Side-chain substitutions in a minibinder against a cyclic nucleotide-binding domain-containing protein

The target is a bacterial cyclic nucleotide-binding domain-containing protein, or possibly one domain of it.

Target sequence: MRYLSHAVLHAGQVYRQSLVAIVDGKVEVSRFDREEHSTVFVSGLVAVVADNRVTNVNIGQLDRIVKTAPLVETAILRAMRYMKGRSLFVNAGDVPRLIVLQR

Starting design, a 69-residue minibinder: MEEELLKEIYELIEEILKNDKDPEEARSIAKQLTSLAKRTMKSNLPKKERINDLKFMILFLRKRIESNQ

Backbone model:
């Protein structure tokens, strides 16, 4: 399952208008320049989080950030700050998880 | 301008429903994008953001059509 979003938030970086998938346990991010099948459109953000550290409270707060921000760029900045402050980005040895955040 | 973009989205969805090589995925895309486009039109987002979302939907749909050619 591949997701196309306004931004992918992964490892402290923002990848705009990008595709993200987990392939063989690894996060693959690429620029959207052609559609391949099995792509799900996300009008919002996809956050790549460490599955072993993410909580339902974290997911709820990210969802609120995305749903209440007036601009997608504001949503990106606030989500990045939240993820950094809660140590949600994937590190070596973590199991990655994709969180789809629809606007 | 938003109405023109919405009309284009519906036209592209119809093309995908008619011509796409994967009918089940085509129906899923049509359902999702119709719902998202309608929600965008009714949203409280600034006009610039609504236009941005609608254009992003059009980009997705056009690239899907190109990939099936």
């Amino acid at each position: 399952m591949r997701y196309l979003s306004h931004a992918v938030l992964h490892a402290g970086q923002v990848y705009r208008q990008s595709l993200v998938a987990i392939v063989d346990g690894k996060v693959e991010v690429s620029r959207f320049d052609r559609e391949e099948h099995s792509t799900v459109f996300v009008s919002g953000l996809v956050a790549v989080v460490a599955d072993n550290r993410v909580t339902n409270v974290n997911i709820g707060q990210l969802d609120r950030i995305v749903k209440t921000a007036p601009l997608v760029e504001t949503a990106i900045l606030r989500a990045m700050r939240y993820m950094k402050g809660r140590s949600l980005f994937v590190n070596a040895g973590d199991v990655p998880r994709l969180i789809v955040l629809q606007r | 301008m938003e109405e023109e973009l919405l009309k284009e989205i519906y036209e592209l969805i119809e093309e995908i429903l008619k011509n796409d090589k994967d009918p089940e995925e085509a129906r899923s895309i049509a359902k999702q994008l119709t719902s998202l486009a309608k929600r965008t039109m009714k949203s409280n987002l600034p006009k610039k953001e609504r236009i941005n979302d609608l254009k992003f939907m059009i980009l997705f749909l056009r690239k899907r059509i190109e990939s099936n050619q």

The site on the target consists mostly of strands and loops. It offers nonpolar side chains at Leu4, Phe32 and Phe41, a polar loop carrying Glu35, His37 and Ser38, and a region formed by Pro70, Leu71, Val72 and Arg103. The binder meets this surface with its second and third helices and the loop between them.

All structures and binding outcomes described here come from computation, and none has been measured. Each candidate is made from the baseline, the best design so far, and compared with it. Substitutions always refer to the binder.

1. Asn44Lys is predicted to be neutral. This binder loop position makes no lasting contact with the target as either asparagine or lysine, so the added positive charge has no evident partner. The starting design remains the baseline.

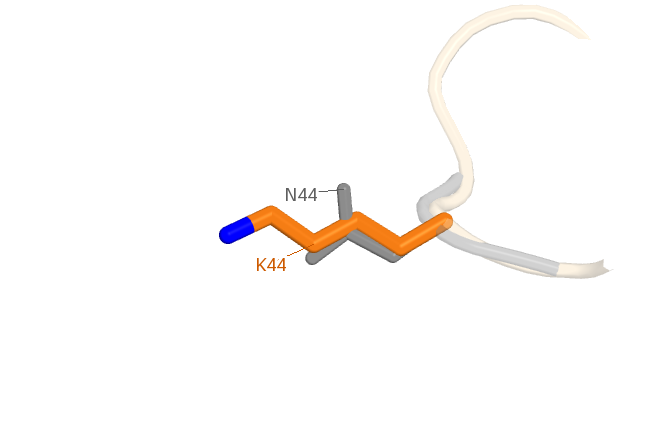
Asn44Lys is shown with the old side chain in gray and the new in orange; target residues, blue in close-ups, are too distant to appear here. In every panel, a dashed line is a polar contact in that particular model; the description keeps to bonds found in a majority of the models.

2. Phe56Leu is expected to give a weaker binder. In helix 3, the binder's Phe56 lies against target Leu4, Ser5, His6, Gln17 and Phe41, whereas the leucine candidate cannot be placed reliably on the target. Leucine is still hydrophobic, but probably lacks the broad, flat surface needed to span this patch. Phe56 stays.

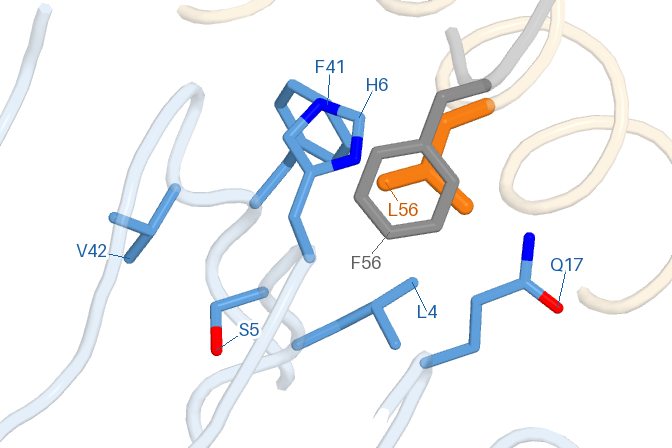
Phe56Leu is shown among target Leu4, Ser5, His6, Gln17 and Phe41.

3. Leu36Ala is computed to be favorable. Leucine at this helix 2 position touches target Phe41 and Ser43, and alanine keeps only Phe41. The binder also loses the hydrogen bond from its Arg39 to the backbone of target Arg103, and the contact from its Lys63 to target Asp33. These losses do not explain the gain, though a smaller side chain may let the helix settle more comfortably. Ala36 enters the baseline.

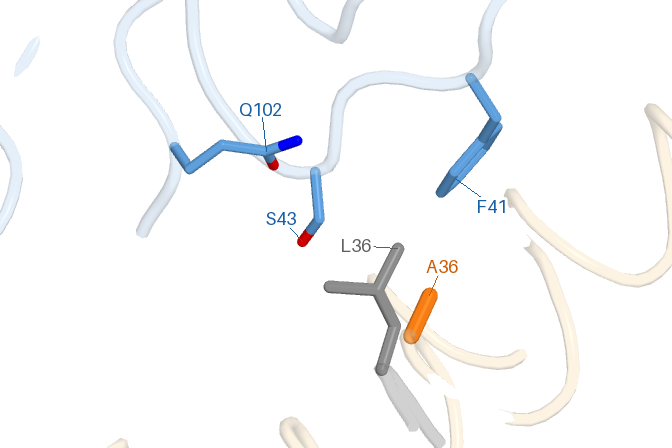
Leu36Ala appears beside target Phe41, Ser43 and Gln102.

4. Gln32Asn/Phe60Glu is predicted to be strongly deleterious. In the baseline, the binder's Gln32 in helix 2 hydrogen-bonds to the backbone of target Phe41, while its Phe60 in helix 3 rests on target Leu4, Phe32, Thr39 and Phe41. The candidate yields no dependable complex. Putting a carboxylate on that largely nonpolar surface is a plausible cause, but the pair does not separate the two effects. Neither substitution is kept.

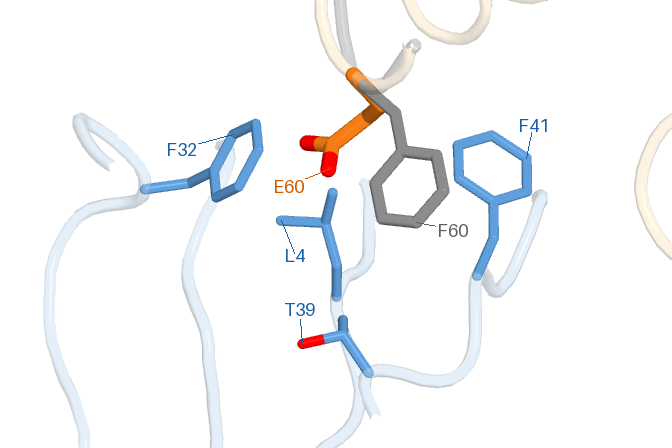
Phe60Glu is overlaid on the earlier design's pose, with target Leu4, Phe32, Thr39 and Phe41.

5. With Gln32Pro, the design is expected to be a much weaker binder, and its position on the target becomes uncertain. Proline has no side-chain amide to reproduce glutamine's hydrogen bond to the backbone of target Phe41. It also lacks a backbone NH and may distort helix 2. The baseline is unchanged.

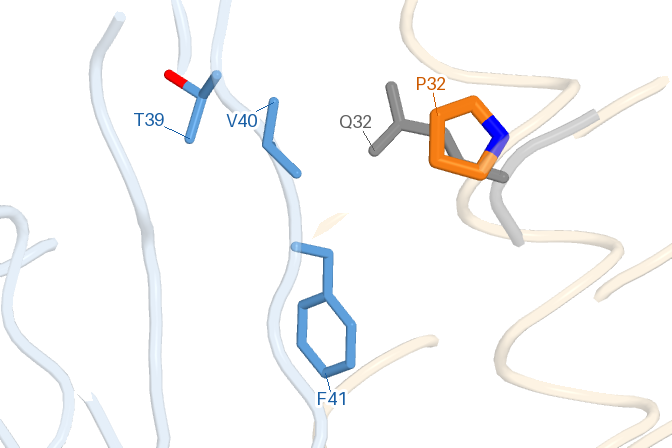
Gln32Pro is drawn next to target Thr39, Val40 and Phe41.

6. Phe60Met is computed to make little difference. Methionine retains the contacts with target Leu4, Phe32 and Thr39 but gives up Phe41. Elsewhere, binder Glu49 gains packing against target Val72, and binder Lys63 regains target Asp33. A flexible, nonpolar side chain can apparently stand in for the ring here, but without a clear advantage the baseline keeps Phe60.

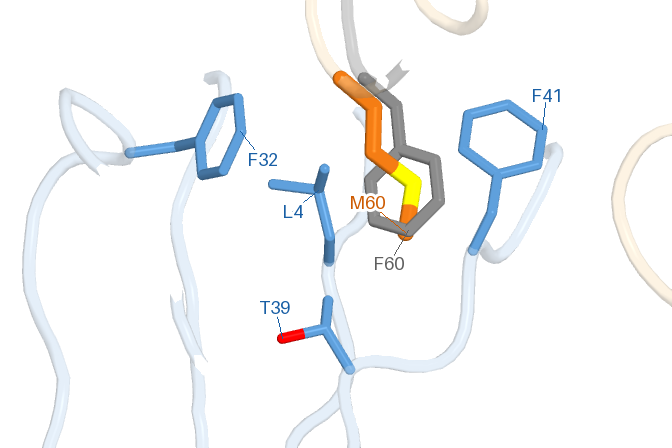
Phe60Met is shown with target Leu4, Phe32, Thr39 and Phe41.

7. Leu45Glu is computed to be highly unfavorable. This binder loop residue trades packing against target Arg103 for a salt bridge with it. Meanwhile, binder Glu49 loses its own salt bridge to that arginine, binder Asp53 loses its hydrogen bond to target Ser43, and binder Pro46 shifts from target Pro70 to Leu71. The new carboxylate may compete for an already engaged partner, so a new salt bridge has to be weighed against what it displaces. The substitution is dropped.

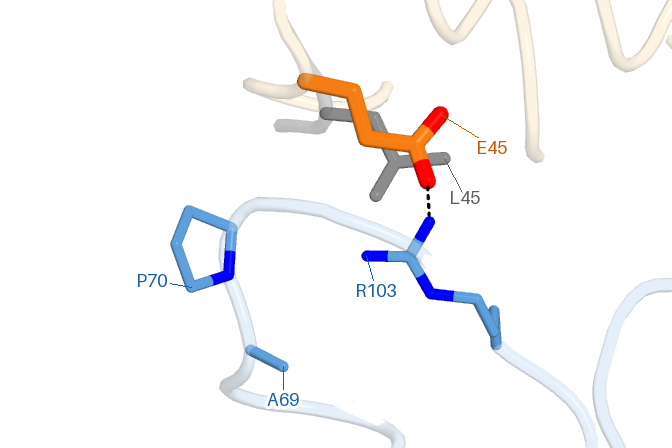
Leu45Glu appears with target Ala69, Pro70 and Arg103.

8. Gln32Asn/Leu33Val is predicted to be beneficial. The shorter asparagine preserves the hydrogen bond to the backbone of target Phe41 and also packs against that residue. Next to it in helix 2, valine gives up leucine's contact with target Phe41. The smaller pair may fit the strand more closely, although neither substitution can be credited alone. The result also points toward Phe60Glu as the likelier problem in candidate 4. Both substitutions join the baseline.

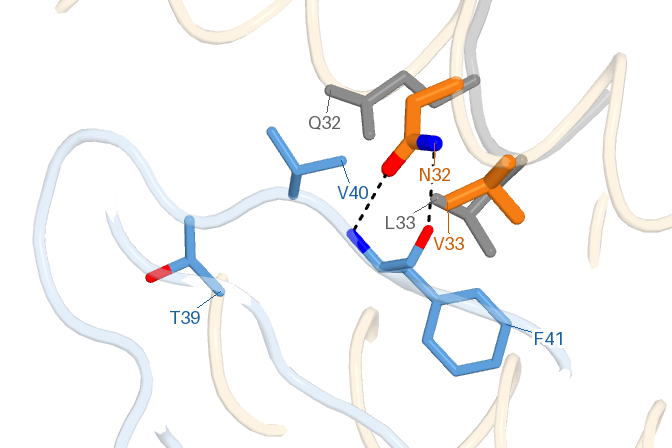
Gln32Asn/Leu33Val is shown alongside target Thr39, Val40 and Phe41.

9. Glu49Trp/Phe60Tyr is expected to produce a far weaker binder, with no trustworthy bound arrangement. In helix 3 of the baseline, Glu49 touches target Leu71, hydrogen-bonds to the backbone of target Val72 and forms a salt bridge with target Arg103. A bulky, uncharged tryptophan is unlikely to replace those polar interactions, while tyrosine brings a hydroxyl to the mostly nonpolar surroundings of binder position 60. Either could be responsible, and both are discarded.

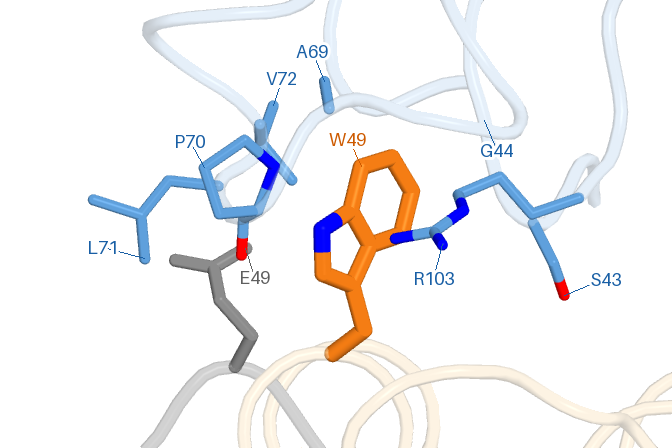
Glu49Trp is drawn with target Ser43, Pro70, Leu71, Val72 and Arg103.

10. Asn32Arg is predicted to be severely deleterious. Arginine hydrogen-bonds to the backbone of target Thr39, abandoning asparagine's bond and packing at target Phe41. Binder Ala36 also loses contact with Phe41, and binder Glu25 loses its hydrogen bond to the backbone of target Ser38. The long side chain seems to unsettle helix 2 on both sides of the substitution. The baseline retains Asn32.

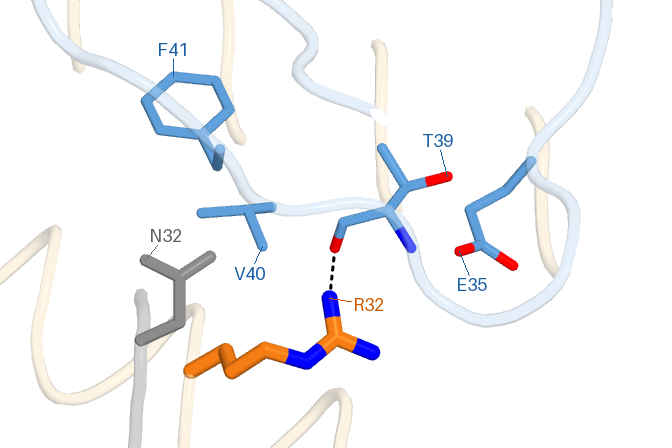
Asn32Arg appears near target Glu35, Thr39, Val40 and Phe41.

11. Asn32Ile/Phe60Asn is computed to be very unfavorable, and no reliable complex emerges. Isoleucine's side chain cannot hydrogen-bond to the backbone of target Phe41, and a small, polar asparagine offers little to target Leu4, Phe32 and Phe41. Each position plausibly receives unsuitable chemistry, but their shares of the loss are unknown. Neither change is carried forward.

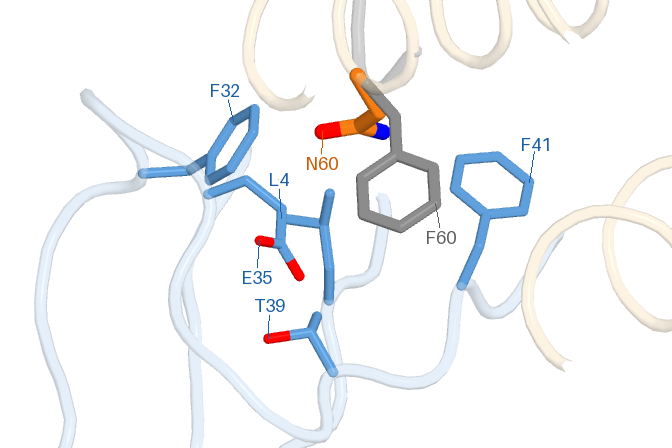
Phe60Asn is superimposed on the earlier design's pose, with target Leu4, Phe32, Glu35, Thr39 and Phe41.

12. The Glu49Asp/Phe56Tyr candidate is expected to be a much weaker binder. Both changes are chemically conservative, yet the design no longer finds a convincing placement. Aspartate may be too short to reach both Val72 and Arg103 on the target, or the tyrosine hydroxyl may fit poorly near target His6 and Gln17. The pair cannot distinguish these explanations, and the baseline stands.

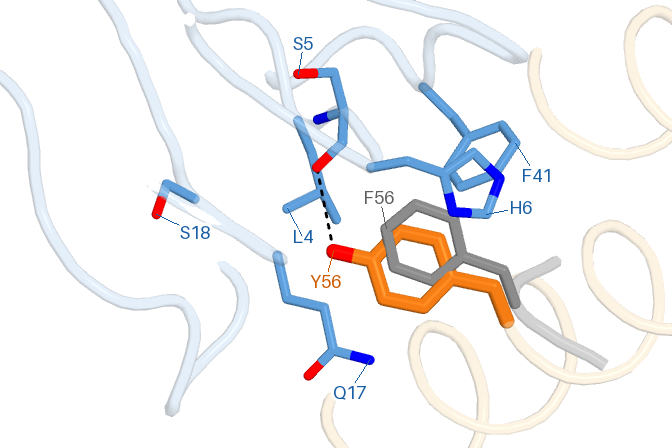
Phe56Tyr is shown among target Leu4, Ser5, His6, Gln17, Ser18 and Phe41.

13. Glu25Asp/Ser28Ala is computed to be favorable. In helix 2, binder Glu25 hydrogen-bonds to the backbone of target Ser38 but sits close to the negative charge of target Glu35. Aspartate only grazes target His37 and Ser38, and binder position 28 has no persistent target contact before or after. Reduced repulsion could help, as could alanine's greater preference for helices, but neither effect is isolated. The pair becomes part of the baseline.

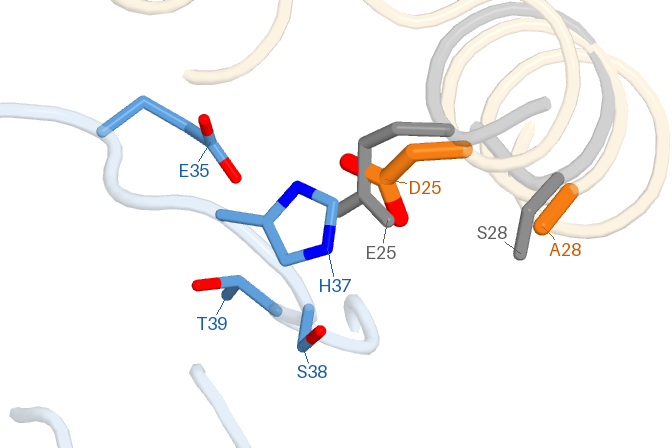
Glu25Asp/Ser28Ala is drawn with target Glu35, His37, Ser38 and Thr39.

14. Lys63Arg/Arg64Glu is predicted to be strongly deleterious. Near the end of helix 3, binder position 63 leans on target Phe32 with either side chain. Position 64 loses its packing and salt bridge with target Glu35 and merely brushes target Thr39, while binder Phe60 also loses contact with Glu35. Reversing the charge opposite an acidic residue is the likelier cause, though it is not tested alone. Both substitutions are set aside.

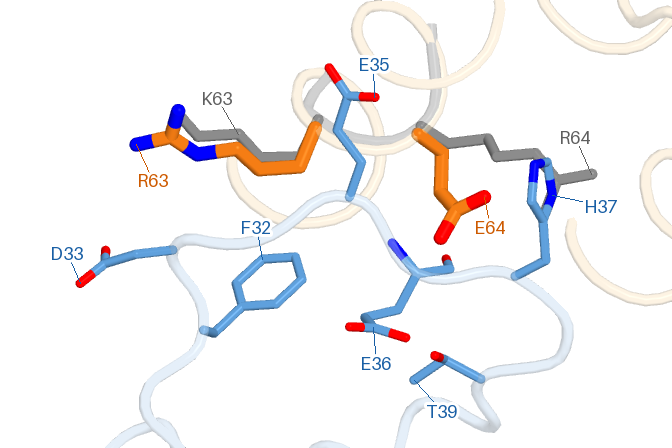
Lys63Arg/Arg64Glu appears with target Phe32, Asp33, Glu35, His37 and Thr39.

15. Thr40Gln/Phe56Lys is computed to be highly unfavorable, leaving the binding geometry unresolved. Binder Thr40, in helix 2, has only a glancing contact with target Ser43 to lose. Lysine, however, replaces an extensively packed ring with a flexible, charged chain. Together with candidate 2, this casts suspicion on position 56 without clearing Thr40Gln. The baseline does not change.

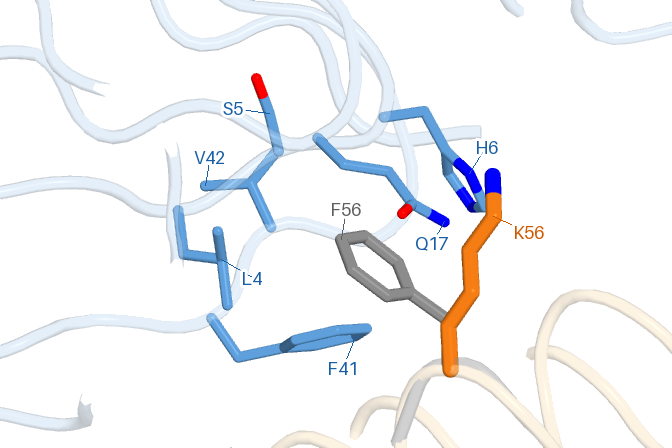
Phe56Lys is laid onto the earlier design's pose, with target Leu4, Ser5, His6, Gln17 and Phe41.

16. With Leu45Trp, the design is expected to be a stronger binder. In the current baseline, this loop leucine only skims target Ala69, Pro70 and Arg103, whereas tryptophan packs against Arg103. Binder Asp25 gains a hydrogen bond to the backbone of target Ser38. Binder Asp53 loses its salt bridge to target Arg103, but the one from binder Glu49 survives. A broad aromatic ring may suit the arginine because, unlike glutamate, it adds surface without a competing charge. Trp45 is kept.

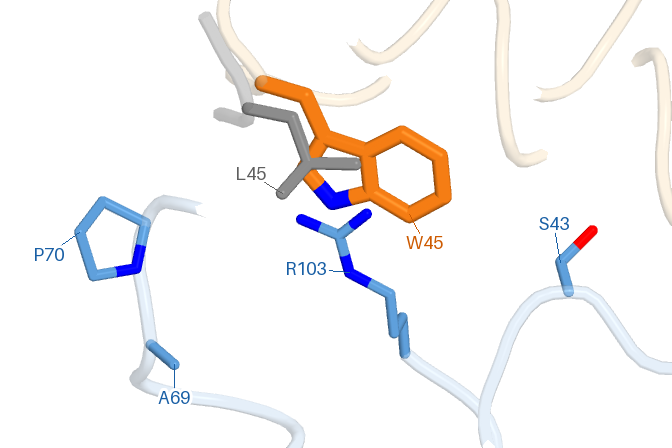
Leu45Trp is shown beside target Ser43, Ala69, Pro70 and Arg103.

The best design overall is candidate 16, which carries Glu25Asp/Ser28Ala/Gln32Asn/Leu33Val/Leu36Ala/Leu45Trp. It is expected to be a far stronger binder than the starting design, and its interface is modelled with confidence.

Final sequence: MEEELLKEIYELIEEILKNDKDPEDARAIAKNVTSAAKRTMKSNWPKKERINDLKFMILFLRKRIESNQ

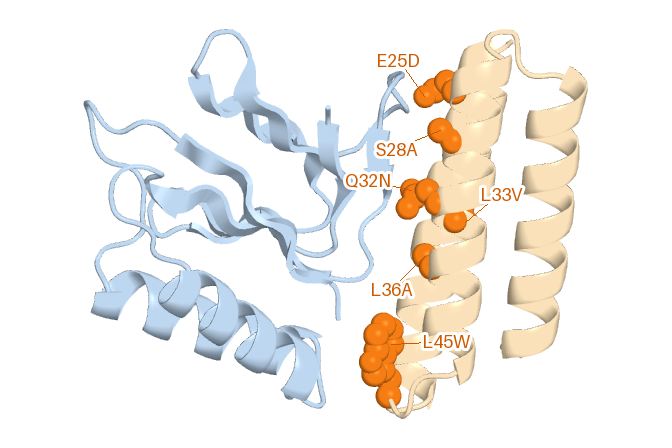
The final complex shows the target in pale blue and the binder in pale orange, with side chains that differ from the start as orange spheres.

The predictions favor a binder that covers target Leu4, Phe32 and Phe41 with a nonpolar face of helix 3, built on positions 56 and 60 and supported by Met57 and Leu59. Binder position 56 does best with phenylalanine among the residues tried, while position 60 accepts phenylalanine or methionine. Charged or more polar replacements, including tyrosine, look risky at both, although each is tested only alongside another substitution.

Around that face, the favored designs pair binder Glu49 with target Arg103 and the Val72 backbone, binder Asp53 with target His6 and Ser43, and binder Arg64 with target Glu35. At binder position 45 the predictions prefer tryptophan against target Arg103. They argue against glutamate there, and probably at position 64 too.

On helix 2, the predictions favor compact side chains: alanine at 36, and an amide at 32 that can hydrogen-bond to the backbone of target Phe41, preferably asparagine accompanied by valine at 33. Proline and arginine are to be avoided at 32. Binder Asp25 and Ala28 are favored as a pair, although Asp25 lies near the like charge of target Glu35 in the final model.